# Nanobody replacements at a helix and loop site on a DUF6894 family protein

An arginine projects from a helix of the target, a DUF6894 family protein from Nitrobacteraceae, and meets both CDR1 and CDR2 of the starting nanobody (VHH). All structures and binding effects described here come from computation, and none has been measured in a laboratory.

Target sequence: MTRYFFPLLGGIRLSDDSGIDLPNRGAAIEHAARIARGVAKGTPNYAGPSRFVVVINESGEEVFRAPVQHRN

Starting nanobody: QVQLQESGGGSVQAGGSLRLSCVASGSVSRIILMDWYRQAPGKQRELVAGISSAGDTAYGDFVKGRFTISRDNAKNTVYLQMDSLKPEDTAVYYCAALTFSLYRGLSTYWGHGTQVTVSS

In silico complex, binder last:
């Protein structure tokens, strides 16, 4: 278990100050994908080609990004 | 701004079933994920199951098809059906909601937890 953070990028950076403990990078990537699809559905004005949910590990390193895009 | 209330915990024998409920209130339109986590004494909190506002589900590896998450959007409620329970499933189960807004970004809200005890 390690802490991961999921800031949103592509405009004003929207931080994730609390994060969440997840067992590994694969779980963190899956979590980011669920966030990105939820944001795109619930806040379509935010969705776009340069909008991302970013995965940051405890060391402050970016390990993945998921695009915030509509399925269509 | 979101309040979560769990119910449905209790004691059962191994092989038994329980159904947990989590009712959300407050700013529920901002919720993008509704997840169940669990924490046993001396262990870290771990994802059990989750469902997004887009309908995507996720399950912890230990679930192995024994649990099913579902949602009733009209009631702002998620359910966790737990079948084939094992003593290793004994833990406090927490409902969590993740919200998103353009103003604040992501915020996480936790329920108080409900105890599940599985005896051999």
């Amino acid at each position: 278990m390690t802490r991961y953070f999921f800031p949103l990028l592509g405009g004003i950076r929207l931080s994730d100050d609390s994060g969440i403990d997840l067992p590994n990078r694969g779980a963190a990537i899956e979590h980011a994908a669920r966030i990105a699809r939820g944001v795109a559905k619930g806040t379509p004005n935010y969705a776009g080609p340069s909008r991302f949910v970013v995965v940051i590990n405890e060391s402050g390193e970016e390990v993945f990004r998921a695009p915030v895009q509509h399925r269509n | 701004q979101v309040q979560l209330q769990e119910s449905g915990g209790g004691s059962v024998q191994a092989g038994g079933s329980l159904r947990l409920s989590c009712v959300a209130s407050g700013s529920v339109s901002r919720i993008i994920l509704m997840d169940w986590y669990r924490q046993a004494p001396g262990k870290q909190r771990e994802l059990v199951a989750g469902i997004s506002s887009a309908g995507d589900t996720a399950y912890g590896d230990f679930v192995k098809g024994r649990f099913t998450i579902s949602r009733d959007n009209a009631k702002n409620t998620v359910y966790l059906q737990m079948d084939s329970l094992k003593p290793e499933d004994t833990a406090v189960y927490y409902c969590a909601a993740l919200t998103f807004s353009l103003y604040r970004g992501l915020s996480t809200y936790w329920g108080h937890g409900t105890q599940v005890t599985v005896s051999s």

Residues are numbered sequentially along each chain, without an antibody numbering scheme. The arginine is target R34, which forms a salt bridge with nanobody D35. Its helix also presents I35, R37, G38, V39 and K41, while nearby target loops supply hydrophobic F6 and L8 and acidic D16 and D17. Every replacement is in the nanobody. Each mutant is built on the running best and compared with it, beginning with the starting design.

## L33F+S53A

L33 in CDR1 rests against target R34, and S53 in CDR2 makes a backbone hydrogen bond to target K41. With phenylalanine and alanine in their places, predicted affinity is about the same, and the starting design remains the running best.

F33 reaches target H31 and I35 as well as R34, but A53 has no lasting contact, and nanobody D56 loses its salt bridge to target R37. The gains and losses may cancel.

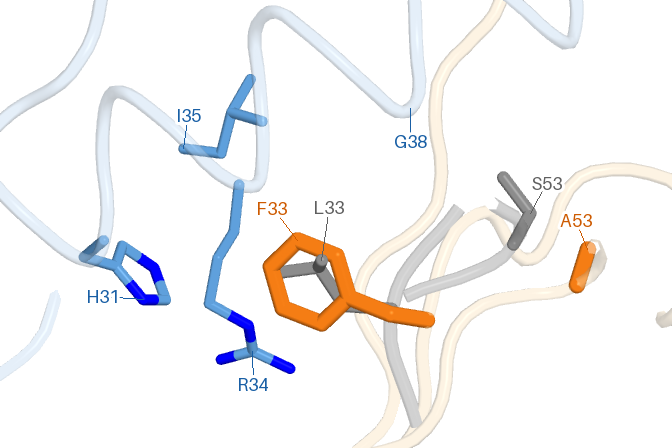
L33F+S53A beside target H31, R34, I35 and G38, with old side chains in gray, new ones in orange and target residues in blue. Throughout, dashed lines are the polar contacts of just the one model drawn; only those that persist from model to model count as bonds in the text.

## S107K

Lysine replaces a CDR3 serine that has no consistent contact with the target. The predicted stability of the complex hardly changes, so the mutant is set aside.

K107 only grazes target D17. The charges are complementary, but such a glancing approach probably contributes little.

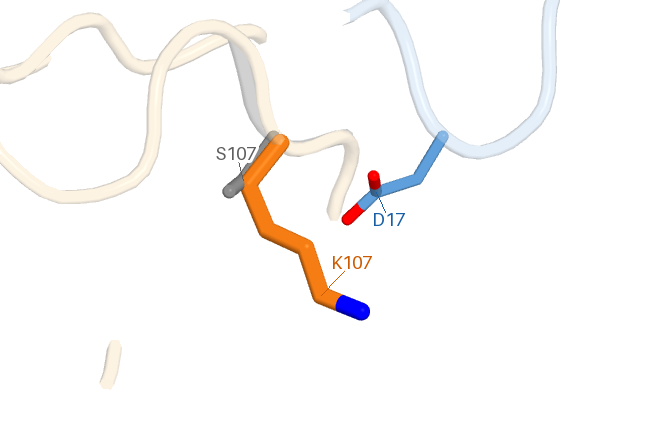
S107K with target D17.

## I32Y

I32 in CDR1 lies against I35 and G38 of the target helix. Replacing it with tyrosine is predicted to destabilize the complex severely, and isoleucine stays.

The mutant cannot be placed reliably on the target. Glycine lets a partner come very close to a helix backbone, and a position this near target G38 may lack room for an aromatic ring.

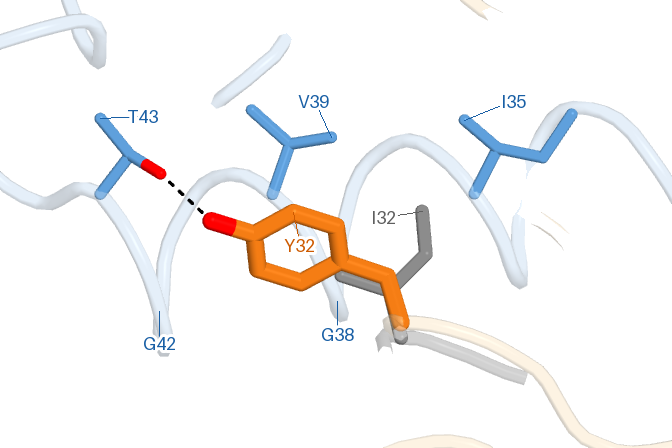
I32Y with target I35, G38, V39, G42 and T43.

## I32H+S53D

Histidine takes the place of I32, next to target I35 and G38, while aspartate replaces S53, the hydrogen-bond partner of target K41. Predicted affinity falls sharply, and neither replacement is kept.

H32 hydrogen-bonds to the backbone of target G38 and touches G42, but no longer meets I35. D53 finds no steady partner despite the nearby lysine. Lost hydrophobic packing or an unpaired charge could each be costly, and this mutant does not separate them.

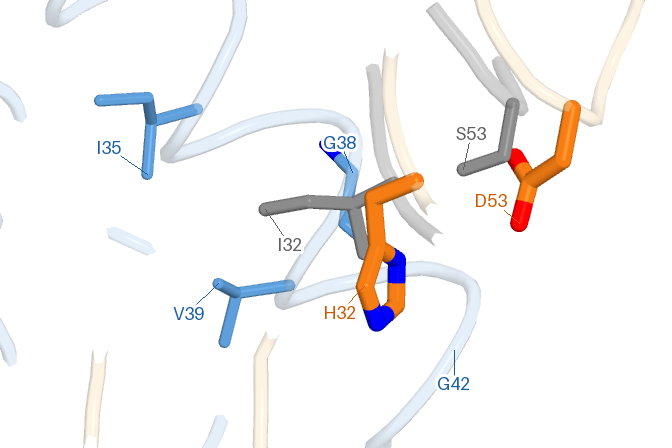
I32H+S53D with target I35, G38, V39 and G42.

## L106K

L106 in CDR3 sits against the hydrophobic target residues F6, L8 and I35. Lysine here is predicted to stabilize the complex, and this mutant becomes the running best.

K106 still touches target L8, and adds a hydrogen bond to the backbone of F6 and a salt bridge to D16. Lysine plausibly suits the edge of a hydrophobic patch, because its carbon chain can pack while its amino group reaches polar partners. The gain comes even though framework residues Q44 and W110 lose touch with target M1 and I20.

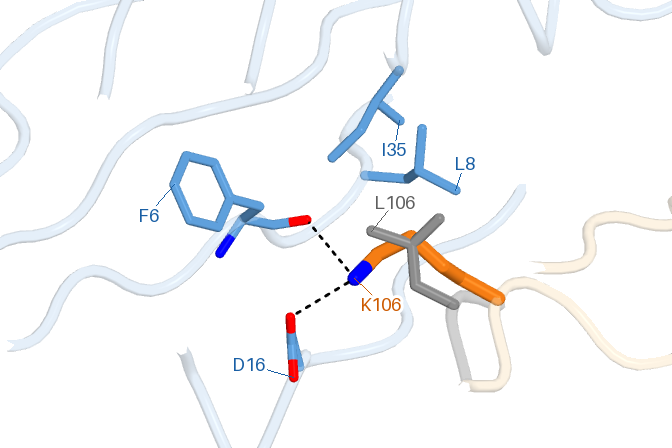
L106K with target F6, L8, D16 and I35.

## F100L

F100 in CDR3 nestles among target L8, I12, V39, T43 and Y46. When leucine replaces it, predicted affinity falls steeply, so the running best keeps phenylalanine.

L100 reaches only target L8 and T43. The nanobody also shifts, losing contacts from I32, S53 and A54 to the target helix. The larger, flat ring seems both to fill this pocket and to hold the other loops in position.

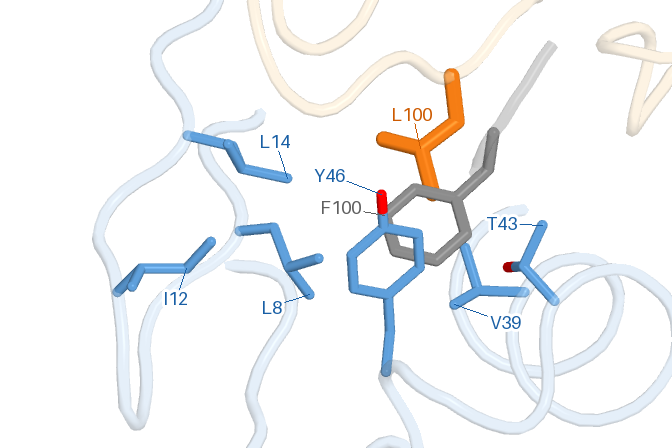
F100L with target L8, I12, L14, V39, T43 and Y46.

## D56Y

D56 in CDR2 lies against target R34 and R37 and forms a salt bridge with the latter. Tyrosine is predicted to destabilize the complex greatly and is not carried forward.

No dependable binding arrangement emerges. A likely reason is that the replacement removes a negative charge beside two arginines while adding considerable bulk.

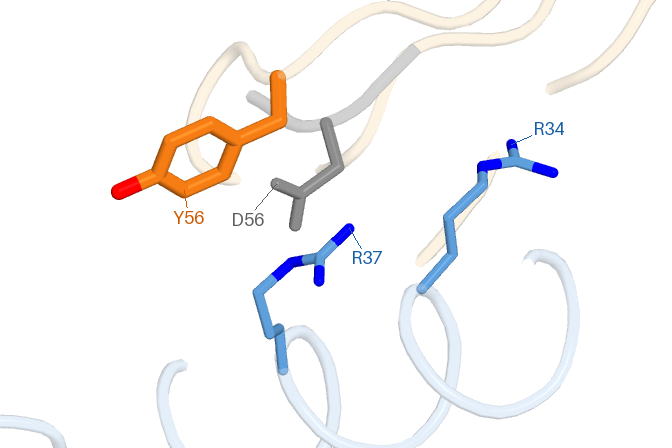
D56Y with target R34 and R37.

## D56E

Glutamate lengthens the same aspartate, beside target R34 and R37, by one methylene group and preserves its charge. The result is a large fall in predicted affinity, and D56 stays.

E56 still forms the salt bridge to target R37, but it leaves R34, and nanobody S53, A54 and A58 lose their contacts with target K41, R37 and E30, respectively. Charge alone appears insufficient: the longer side chain may ease CDR2 away from the helix.

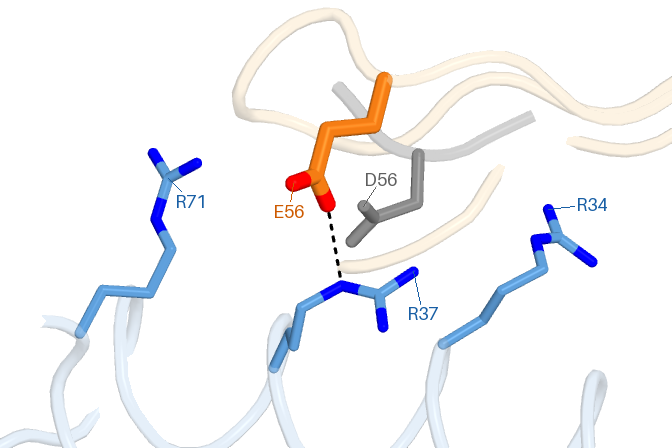
D56E with target R34, R37 and R71.

## G50K+F100L

G50 in CDR2, which just brushes target R34, becomes lysine, and F100 becomes leucine in the pocket around target L8, V39 and Y46. Together they are predicted to destabilize the complex strongly, leaving the running best unchanged.

The mutant's position on the target is uncertain. F100L is already damaging alone, so the effect of G50K is unknown, although a positive charge near target R34 could add repulsion.

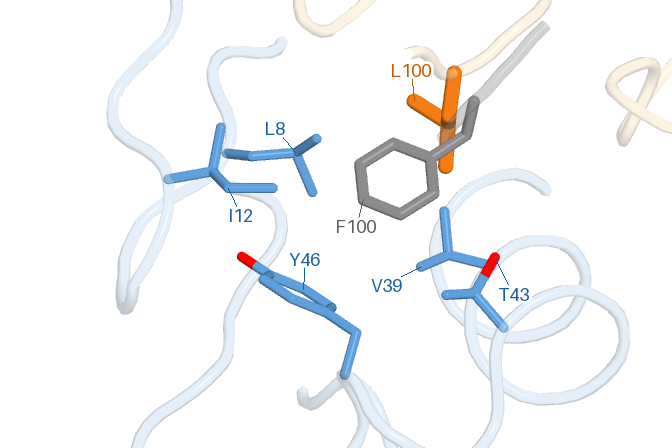
F100L, with the mutant laid onto the earlier design's pose, beside target L8, I12, V39, T43 and Y46.

## T57S+F100V

Serine replaces T57, a CDR2 residue at the fringe of target E30 and R34, and valine replaces F100 among target L8, I12, V39, T43 and Y46. Predicted affinity falls far below that of the running best, and both are dropped.

S57 keeps the same faint contacts, whereas V100 touches only target L8 and V39. Nanobody L102 also parts from target T43, and K106 loses its hydrogen bond to target F6. An underfilled pocket is the likelier cause, in line with F100L, though T57S is not tested alone.

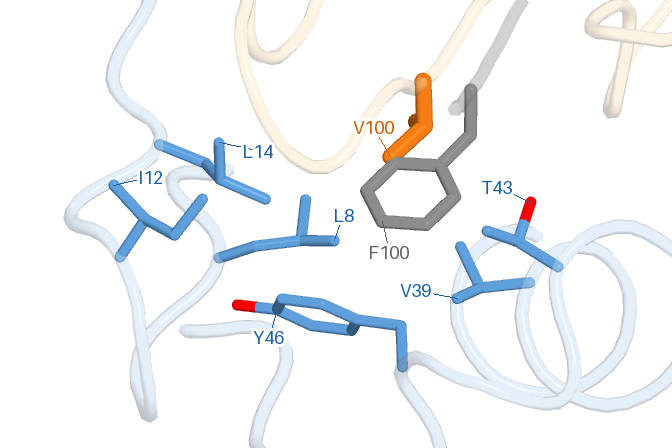
F100V with target L8, I12, L14, V39, T43 and Y46.

## I32V+S107K

I32, now against target I35, G38 and V39, is shortened to valine, and S107, which has no steady partner, becomes lysine. Predicted affinity rises, and both replacements join L106K in the running best.

V32 preserves the contacts of isoleucine, K107 comes just within reach of target D16, and framework Q44 gains a hydrogen bond to target D21, while K106 loses its bond to target F6. Valine may fit the helix more comfortably. S107K alone made little difference, but that was before L106K, so neither replacement can take sole credit.

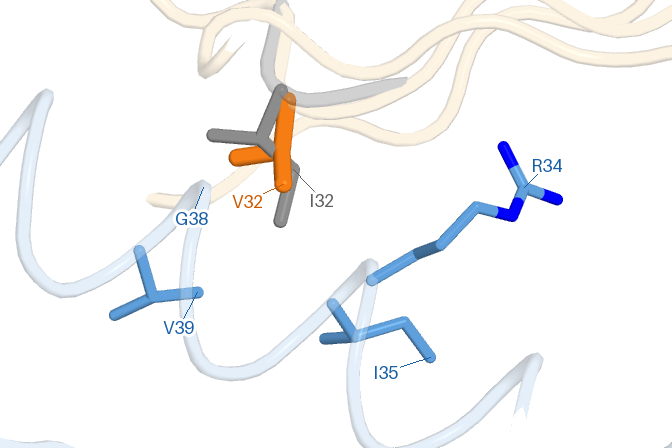
I32V with target R34, I35, G38 and V39.

## V32L+D56Y

Leucine replaces V32 against target I35, G38 and V39, and tyrosine replaces D56 beside target R34 and R37. This pair is predicted to destabilize the complex by a wide margin and is discarded.

There is no reliable pose from which to read contacts. D56Y had a similar effect alone and could account for the result, so little can be concluded about leucine at position 32.

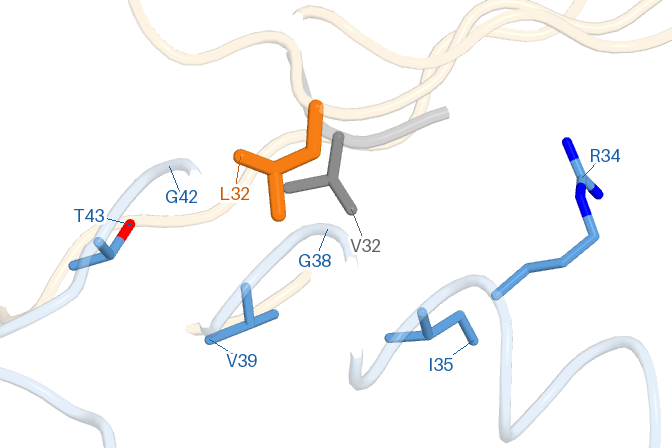
V32L with target R34, I35, G38, V39, G42 and T43.

## L33S+G105F

L33, which covers target R34 and I35, becomes serine, and G105 in CDR3, in slight contact with target I12 and S15, becomes phenylalanine. Predicted affinity falls heavily, and the running best stands.

The modelled nanobody finds no well-defined place on the target. Serine may leave the helix poorly covered, while phenylalanine may crowd the target loop or prevent a backbone shape that glycine allows. Either or both could be responsible.

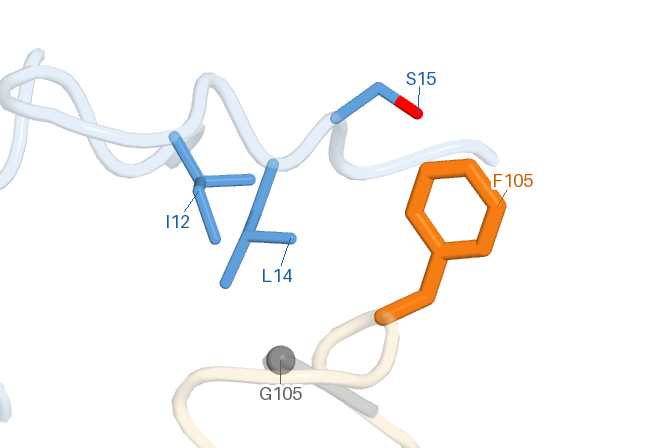
G105F with target I12, L14 and S15.

## L98V+Y103R

Both replacements are in CDR3, where L98 touches target I35 and Y103 makes a backbone hydrogen bond to target R13. Predicted affinity stays roughly level, and the pair is not adopted.

Neither V98 nor R103 holds a lasting contact. Elsewhere, nanobody S52 meets target R34, and K106 regains contact with target F6 and L8. These gains may compensate, or the lost contacts may matter little.

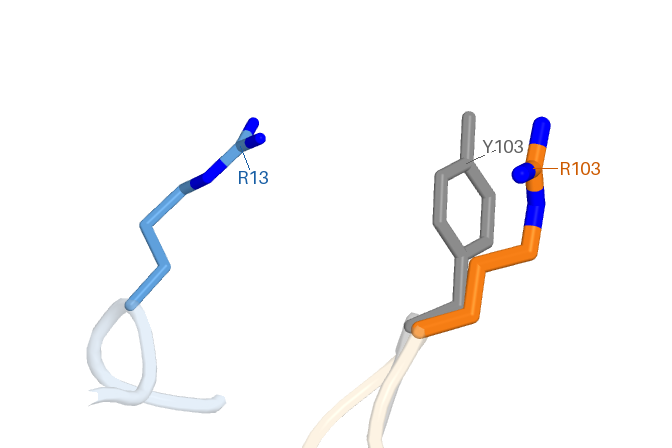
Y103R with target R13.

## I51S+S53N

In CDR2, serine replaces I51, which only skims target R34, and asparagine replaces S53, with its backbone hydrogen bond to target K41. The combination is predicted to stabilize the complex and becomes the running best.

S51 makes a backbone hydrogen bond to target R34, while N53 lies on target G38 and hydrogen-bonds to its backbone. An amide is a plausible partner for the main chain that glycine leaves exposed, and the smaller residue at 51 may let CDR2 settle closer. Their separate contributions are unresolved.

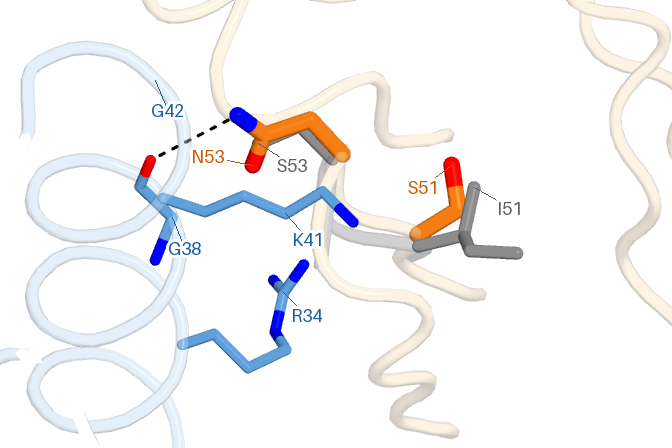
I51S+S53N with target R34, G38, K41 and G42.

## N53R+D56S

N53, bonded to the backbone of target G38, becomes arginine, and D56, which touches target R34 and pairs with R37, becomes serine. A steep fall in predicted affinity follows, and neither is retained.

R53 rests against target K41 instead of G38, and S56 scarcely reaches the two arginines. Losing both the hydrogen bond and the salt bridge, while bringing positive charge to a basic helix face, probably explains the fall.

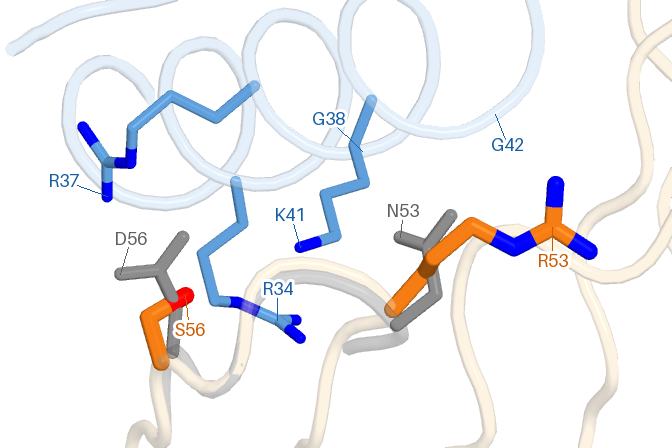
N53R+D56S with target R34, R37, G38, K41 and G42.

## I32V+I51S+S53N+L106K+S107K

These accumulated replacements give the best design overall. Its predicted affinity is far above that of the starting nanobody, and its interface is modelled with confidence.

Final nanobody: QVQLQESGGGSVQAGGSLRLSCVASGSVSRIVLMDWYRQAPGKQRELVAGSSNAGDTAYGDFVKGRFTISRDNAKNTVYLQMDSLKPEDTAVYYCAALTFSLYRGKKTYWGHGTQVTVSS

In this complex, K106 lies against target F6 and I35, hydrogen-bonds to the F6 backbone and forms a salt bridge with target D17, while K107 pairs with target D16.

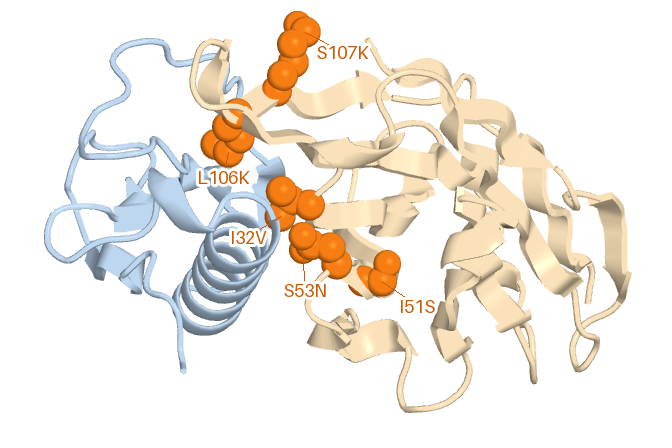
The whole final complex, with the target in pale blue, the nanobody in pale orange and side chains that differ from the start as orange spheres.

## What this target wants from a binder

In CDR3, the predictions favor phenylalanine at position 100, filling the pocket formed by target L8, I12, V39, T43 and Y46. They also favor lysine at 106, where the target's hydrophobic patch meets acidic D16 and D17. A second lysine at 107 is about neutral alone but belongs to a favorable pair with I32V.

Along the target helix, the favored design has compact, hydrophobic valine at 32 against target G38 and V39, and leucine at 33 over target R34 and I35. Aspartates at 35 and 56 pair with target R34 and R37, although position 35 is never varied. Serine at 51 and asparagine at 53 are favored together, with hydrogen bonds to target R34 and G38.

The predictions argue most directly against tyrosine at 32, a smaller aliphatic side chain at 100, and replacing D56, even with glutamate. I32H+S53D, L33S+G105F and N53R+D56S are also strongly disfavored, though only as pairs, since their individual effects are unknown.